# Minibinder changes against an XRE family transcriptional regulator from Alphaproteobacteria

Target: MTDARDVDEIKRRLATGEEELIPAEIADRIIDGENKIRVWREYRGMTGKELAEKTGLAARYISQLETGSREGAIDTFKKIAAALRVDIDDIA

Starting binder: MKIEKDGKEAILYFKGKEYILNDIFYVKAKKGYKLRFALEDKNGNEAFISIPKEKDLKKLKKLREETASKHGYPINDENYPKYVNQ

The two are predicted to dock like this:
Amino acid sequence: MTDARDVDEIKRRLATGEEELIPAEIADRIIDGENKIRVWREYRGMTGKELAEKTGLAARYISQLETGSREGAIDTFKKIAAALRVDIDDIA
Amino acid sequence: MKIEKDGKEAILYFKGKEYILNDIFYVKAKKGYKLRFALEDKNGNEAFISIPKEKDLKKLKKLREETASKHGYPINDENYPKYVNQ
């Protein structure tokens, strides 16, 4: 249970990005098995090209990861997670 | 925690206190996810309860939908931006 101090802490976490409210439609896409890189990329308003530019990865490689036609290395997922501002477990 | 319908309102009881349940949000934490119950106490003050971290969104979805169905409110995302000041 929260009190006034707990409410202030929750608002601080939202303001700093430590926590993020997520629309139900985004949660549903993840639950329905859509590729998590694609879900988070689109939620952040990024094209595949923009993600490739931000991560320094090839756009085709990003596309292959999103379709599942290629496996990614751990270092690749670290770069993508940082670019999307999520944890690596959210996209791996 | 117990939730009961009282007319048009959903009343949440927790640790001997009574709250109006206004909404149920999904939250992305650093690791995993939470549900956050947006509450209002008897004086109109904000309060929140969060369900502990869960990696499986399906479990959280089931709980959110069961809770919303219980008090007759449609599940509604449209107020999410109003709570985010970044």

All structures and outcomes here were predicted by computer, and none was measured.

## Arginine in place of Lys15, lysine in place of Tyr19, leucine in place of Ala29

In the starting binder, the first template, Ala29 grazed target Glu18 and Glu19 from a loop; the other two made no lasting contact. The changes left predicted potency about equal. Leu29 rested against target Glu19, apparently adding little, and the template stayed.

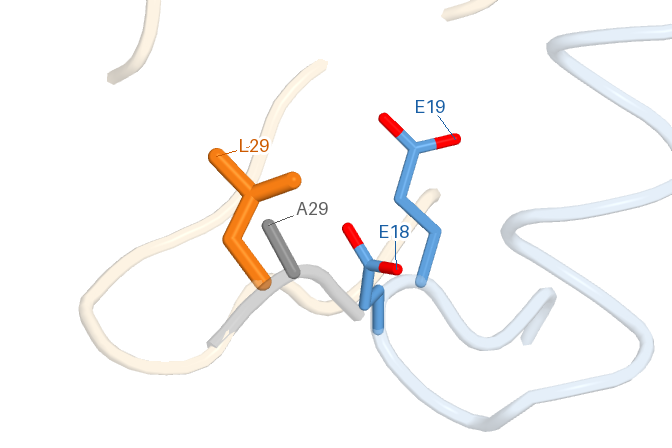
Leucine in place of Ala29 near target Glu18 and Glu19, with the old side chain gray, the new orange and target residues blue. Each close-up shows one of several predicted models, with close polar atoms joined by dashes; the text goes by what most predictions agree on, which may be fewer bonds.

## Glycine in place of Ala29, tyrosine in place of Phe48, phenylalanine in place of Tyr80

Ala29 was peripheral, strand residue Phe48 lay against target Val7 and Ile10, and loop residue Tyr80 covered target Leu21, Ile22 and Pro23. Predicted binding was about the same, so nothing was kept. Both new rings retained those contacts, suggesting that the hydroxyls mattered little here.

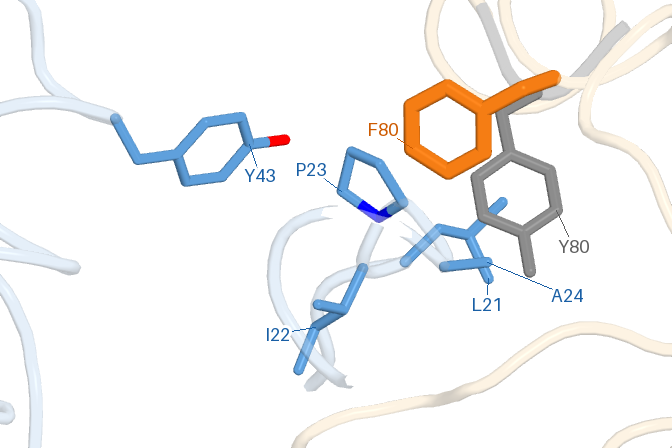
Phenylalanine in place of Tyr80 beside target Leu21, Ile22 and Pro23.

## Tyrosine in place of Lys31, methionine in place of Ile49, lysine in place of Arg64

Loop residue Lys31 formed salt bridges with target Asp87 and Asp89, Ile49 touched target Met1, and Arg64 grazed target Ala24. The mutant was predicted to bind about as tightly as the template, which stayed. Tyr31 made a backbone hydrogen bond to target Asp87, which also paired with binder Lys28 and Lys30, perhaps offsetting the lost bridges.

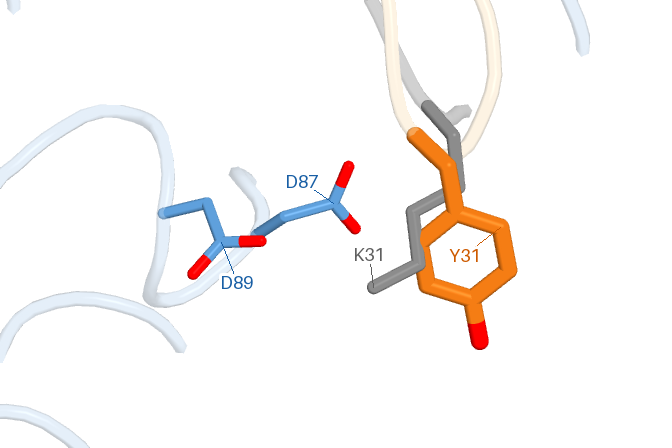
Tyrosine in place of Lys31 near target Asp87 and Asp89.

## Leucine in place of Phe14 and Phe25, tyrosine in place of Glu46

On the binder's strands, Phe14 touched target Met1, Phe25 met target Leu21, and Glu46 contacted target Val7 and Lys11. The changes made the binder far less potent in prediction. The pose shifted, and Leu25 and Tyr46 held no lasting contact. Losing either the aromatic packing or the salt bridge to target Lys11 could have been responsible.

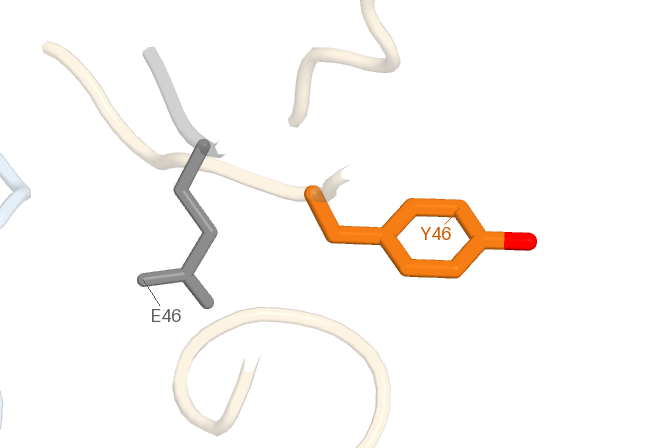
Tyrosine in place of Glu46, with the old binder overlaid on the new pose.

## Arginine in place of Lys28, proline in place of Arg36, tyrosine in place of Glu46

Lys28 paired backbones with target Glu20, lay along target Ile22 and Trp40, and bridged to target Asp90. Binder Arg36 and Glu46 bridged to target Glu19 and Lys11, respectively. Predicted binding was far weaker. No reliable pose emerged to explain this, though proline, lacking a backbone NH, may have disrupted its strand.

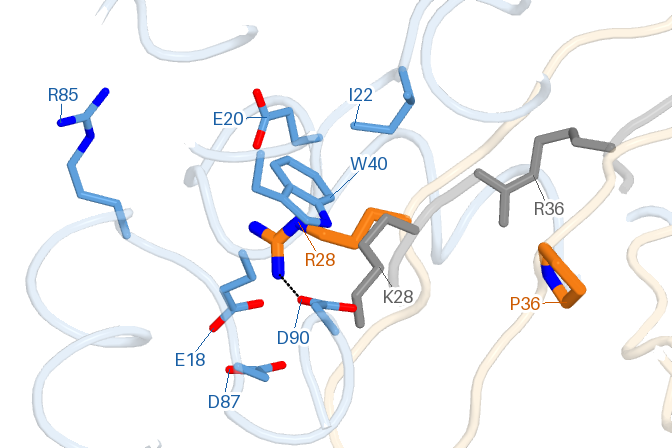
Arginine in place of Lys28 and proline in place of Arg36, with target Glu20, Ile22, Trp40 and Asp90.

## Glycine in place of Ala29, glutamine in place of Tyr33, leucine in place of Phe48

Ala29 sat at the rim, strand residue Tyr33 met target Ile22, and Phe48 covered target Val7 and Ile10. The mutant was modelled as a looser binder than the template. Gln33 kept its contact, but Leu48 reached only target Ile10, suggesting that a ring covered this hydrophobic patch better.

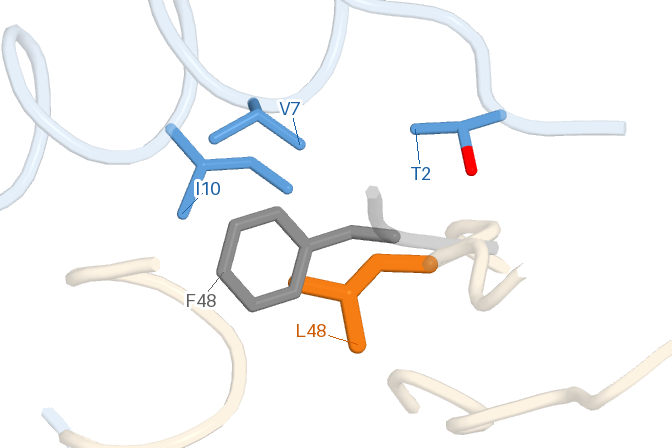
Leucine in place of Phe48 near target Val7 and Ile10.

## Methionine in place of Lys28, glutamine in place of Ile49, isoleucine in place of Lys61

Strand residue Lys28 and helix residue Lys61 paired with target Asp90 and Asp28, respectively, while Ile49 touched target Met1. The changes rendered the binder far less potent by computation. It could not be placed reliably; removing two positive charges opposite acidic residues was a plausible cause.

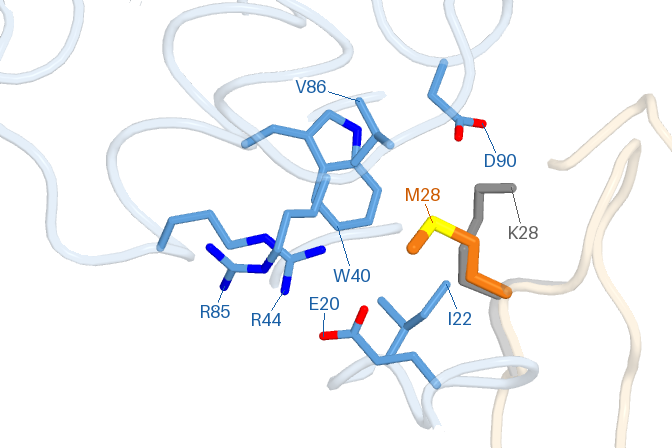
Methionine in place of Lys28, with target Glu20, Ile22, Trp40 and Asp90.

## Arginine in place of Lys30, methionine in place of Ile49, glutamine in place of Leu57

Lys30 brushed target Glu18 and Asp87, Ile49 touched target Met1, and helix residue Leu57 nestled against target Ala27, Ile30 and Ile31. Predicted binding was weaker. Met49 kept its contact and Arg30 held none, while Gln57 retained only target Ile31. A polar amide probably suited that nonpolar helix face poorly.

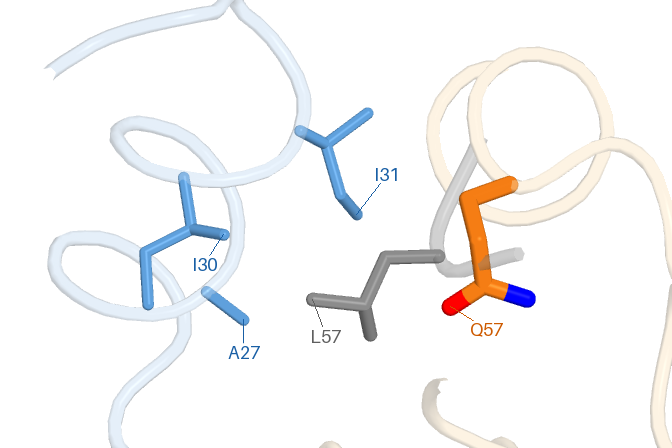
Glutamine in place of Leu57 near target Ala27, Ile30 and Ile31.

## Arginine in place of Tyr33, histidine in place of Lys34, tryptophan in place of Tyr80

Tyr33 met target Ile22, its strand neighbour Lys34 bridged to target Glu19, and Tyr80 covered target Leu21 through Pro23. The mutant was computed to be a looser binder. Trp80 preserved its contacts, Arg33 traded packing for a bridge to target Asp90, and His34 scarcely reached target Glu19. The new bridge may not have repaid those losses.

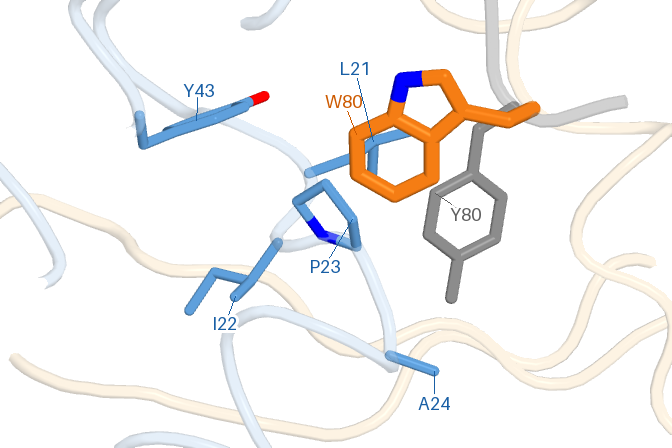
Tryptophan in place of Tyr80 beside target Leu21, Ile22 and Pro23.

## Asparagine in place of Lys15, aspartate in place of Ser50, isoleucine in place of Lys82

Neither loop lysine, nor strand residue Ser50, had touched the target consistently. The changes raised predicted potency, and this mutant became the template. In a shifted pose, Ile82 lay against target Ala4 and paired backbones with target Arg5, which binder Pro81 also met. Asn15 stayed free, and Asp50 sat near the like charge of target Glu19. The new grip on the target's N-terminal segment probably helped, although no change was tested alone.

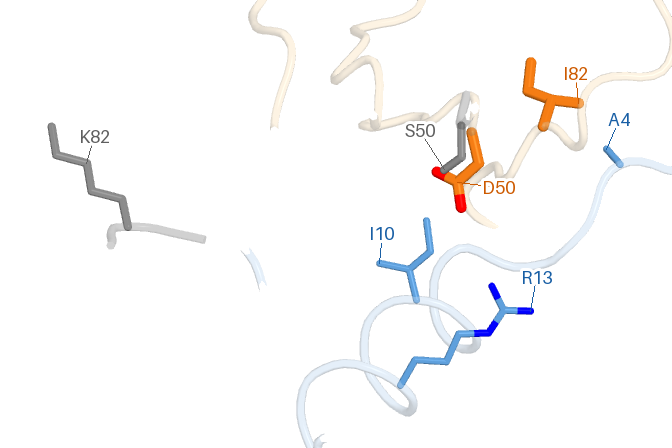
Isoleucine in place of Lys82 and aspartate in place of Ser50, with target Ala4, Ile10 and Arg13 and the old binder overlaid on the new pose.

## Tyrosine in place of Phe48, serine in place of Ile51, proline in place of His71

In this template Phe48 touched only target Val7, and loop residues Ile51 and His71 had no regular partner. Predicted binding was stronger, and all three changes were carried forward. Tyr48 spanned target Val7 and Ile10, while Ser51 and Pro71 stayed off the interface. Tyrosine had brought no gain in the earlier mutant, so any benefit may have depended on the shifted pose, or the other changes may have acted indirectly.

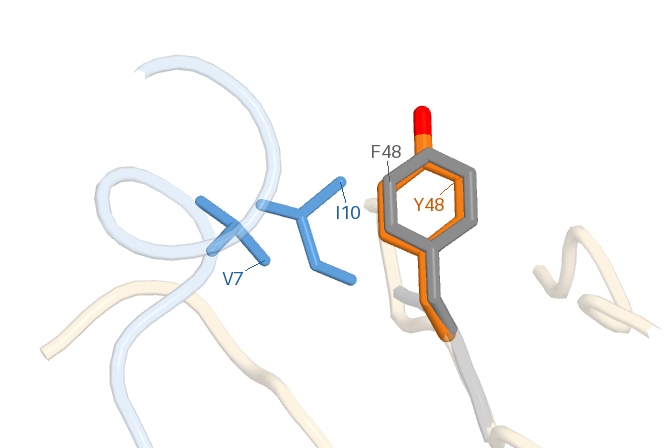
Tyrosine in place of Phe48 beside target Val7 and Ile10.

## Lysine in place of Asn15 and Ile82, proline in place of Glu78

Loop residues Asn15 and Glu78 grazed target Thr2, and Ile82 held target Ala4 and Arg5. The mutant was predicted to bind more loosely than the template. The pose moved and Lys15 bridged to target Asp3, but Lys82 disengaged, and binder Pro81 and Tyr83 lost target Arg5. Releasing this loop seemingly cost more than the bridge supplied.

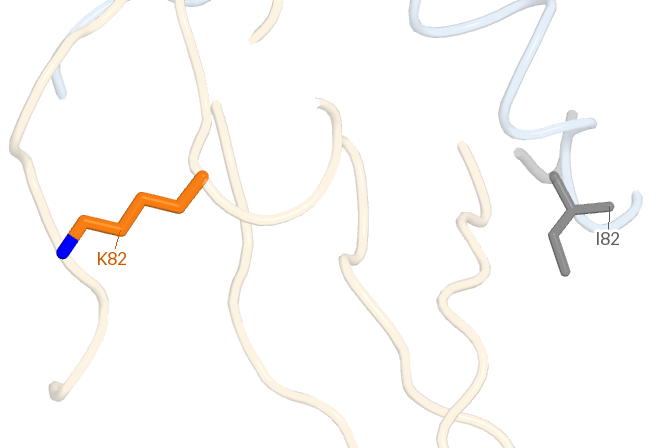
Lysine in place of Ile82, with the old binder overlaid on the new pose.

## Tryptophan in place of Leu57 and Tyr83, arginine in place of Glu78

Leu57 met target Ala27, Ile30 and Ile31, and Glu78 grazed target Thr2. Loop residue Tyr83 hydrogen-bonded to target Arg5 and Arg13 and lay along the target's first helix. The changes lowered predicted potency. Trp57 added target Ile22 to its contacts, but the pose shifted and neither Arg78 nor Trp83 engaged. Tryptophan, bulkier and lacking the hydroxyl, probably could not fill the tyrosine's role.

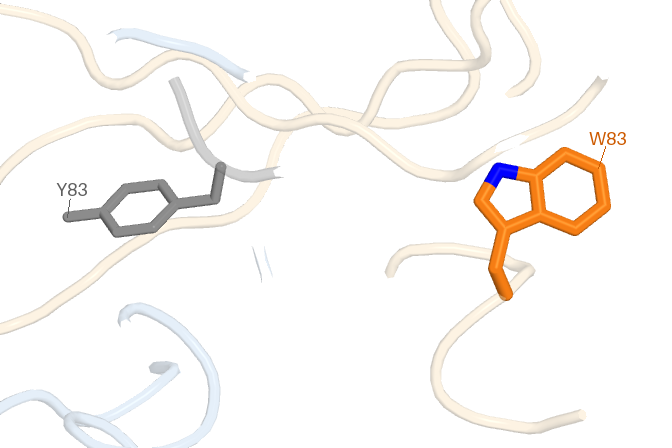
Tryptophan in place of Tyr83, with the old binder overlaid on the new pose.

## Valine in place of Glu4, leucine in place of Asn76, threonine in place of Val84

Of these loop residues, only Val84 engaged the target, pairing backbones with its Arg5 and Val7. Predicted binding was about the same, and the template stayed. Thr84 kept both pairings, presumably because they relied on the main chain and threonine resembles valine in shape.

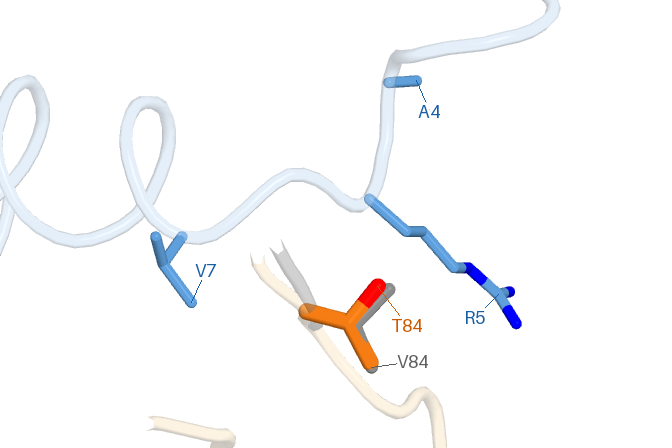
Threonine in place of Val84 near target Ala4, Arg5 and Val7.

## Serine in place of Lys31, lysine in place of Asp50, aspartate in place of Asn85

Lys31 bridged to target Asp87, Asp50 sat near target Glu19, and Asn85 brushed target Val7. The mutant was modelled as a far looser binder. Without a dependable pose, the cause remained unclear. Serine could not form the salt bridge, and Lys50 may have repelled target Arg13.

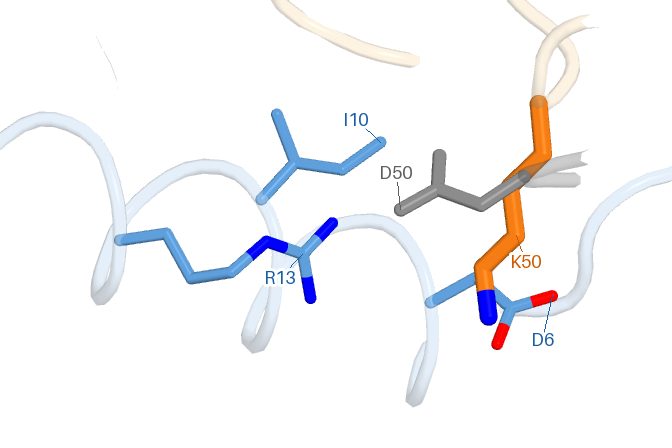
Lysine in place of Asp50, with target Asp6, Ile10 and Arg13.

## Glycine in place of Lys31 and Asn79, lysine in place of Ile82

Lys31 paired with target Asp87, loop residue Asn79 had no regular partner, and Ile82 held target Ala4 and Arg5. The changes were predicted to make the binder less potent, and none was kept. Gly31 made only a backbone hydrogen bond to target Asp87. As before with Lys82, the pose shifted and binder Pro81 and Tyr83 released target Arg5, suggesting that isoleucine had helped seat this loop.

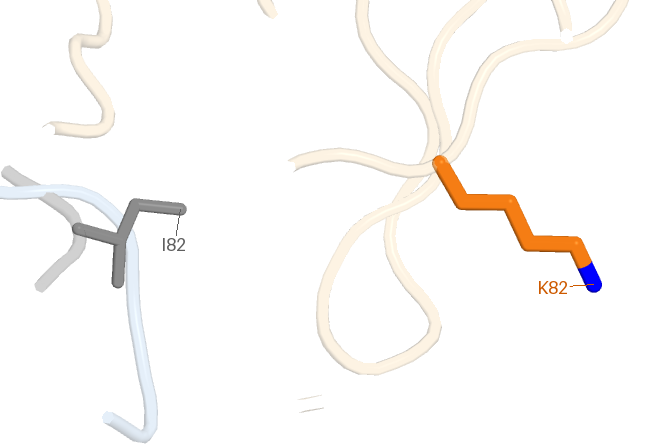
Lysine in place of Ile82, with the old binder superimposed on the new pose.

## The resulting binder and what the predictions favored

The best design carried Asn15, Tyr48, Asp50, Ser51, Pro71 and Ile82, and was predicted to bind far better than the start, with a confidently modelled interface.

Final binder: MKIEKDGKEAILYFNGKEYILNDIFYVKAKKGYKLRFALEDKNGNEAYIDSPKEKDLKKLKKLREETASKPGYPINDENYPIYVNQ

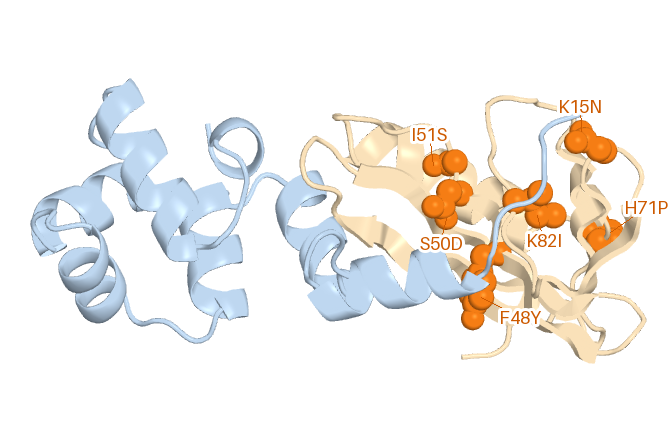
The final complex, with the target pale blue, the binder pale orange and side chains differing from the start as orange spheres.

The predictions favored two stretches of backbone pairing: binder Tyr26 and Lys28 with target Ile22 and Glu20, and binder Ile82 and Val84 with target Arg5 and Val7. Around these, they favored isoleucine at binder position 82, tyrosine at 83, valine or threonine at 84, aromatic rings at 25 and 48, and leucine at 57. Complementary charges completed the interface, with binder Lys28, Lys31 and Lys61 facing target aspartates, Lys34 and Arg36 facing target Glu19, and Glu46 facing target Lys11.

Because changes came in groups, individual effects remained inferences. The predictions argued against lysine at binder position 82 or 50, tryptophan at 83, glutamine at 57, leucine at 25 or 48, proline at 36, and disturbing the salt bridges at 28, 34, 46 and 61.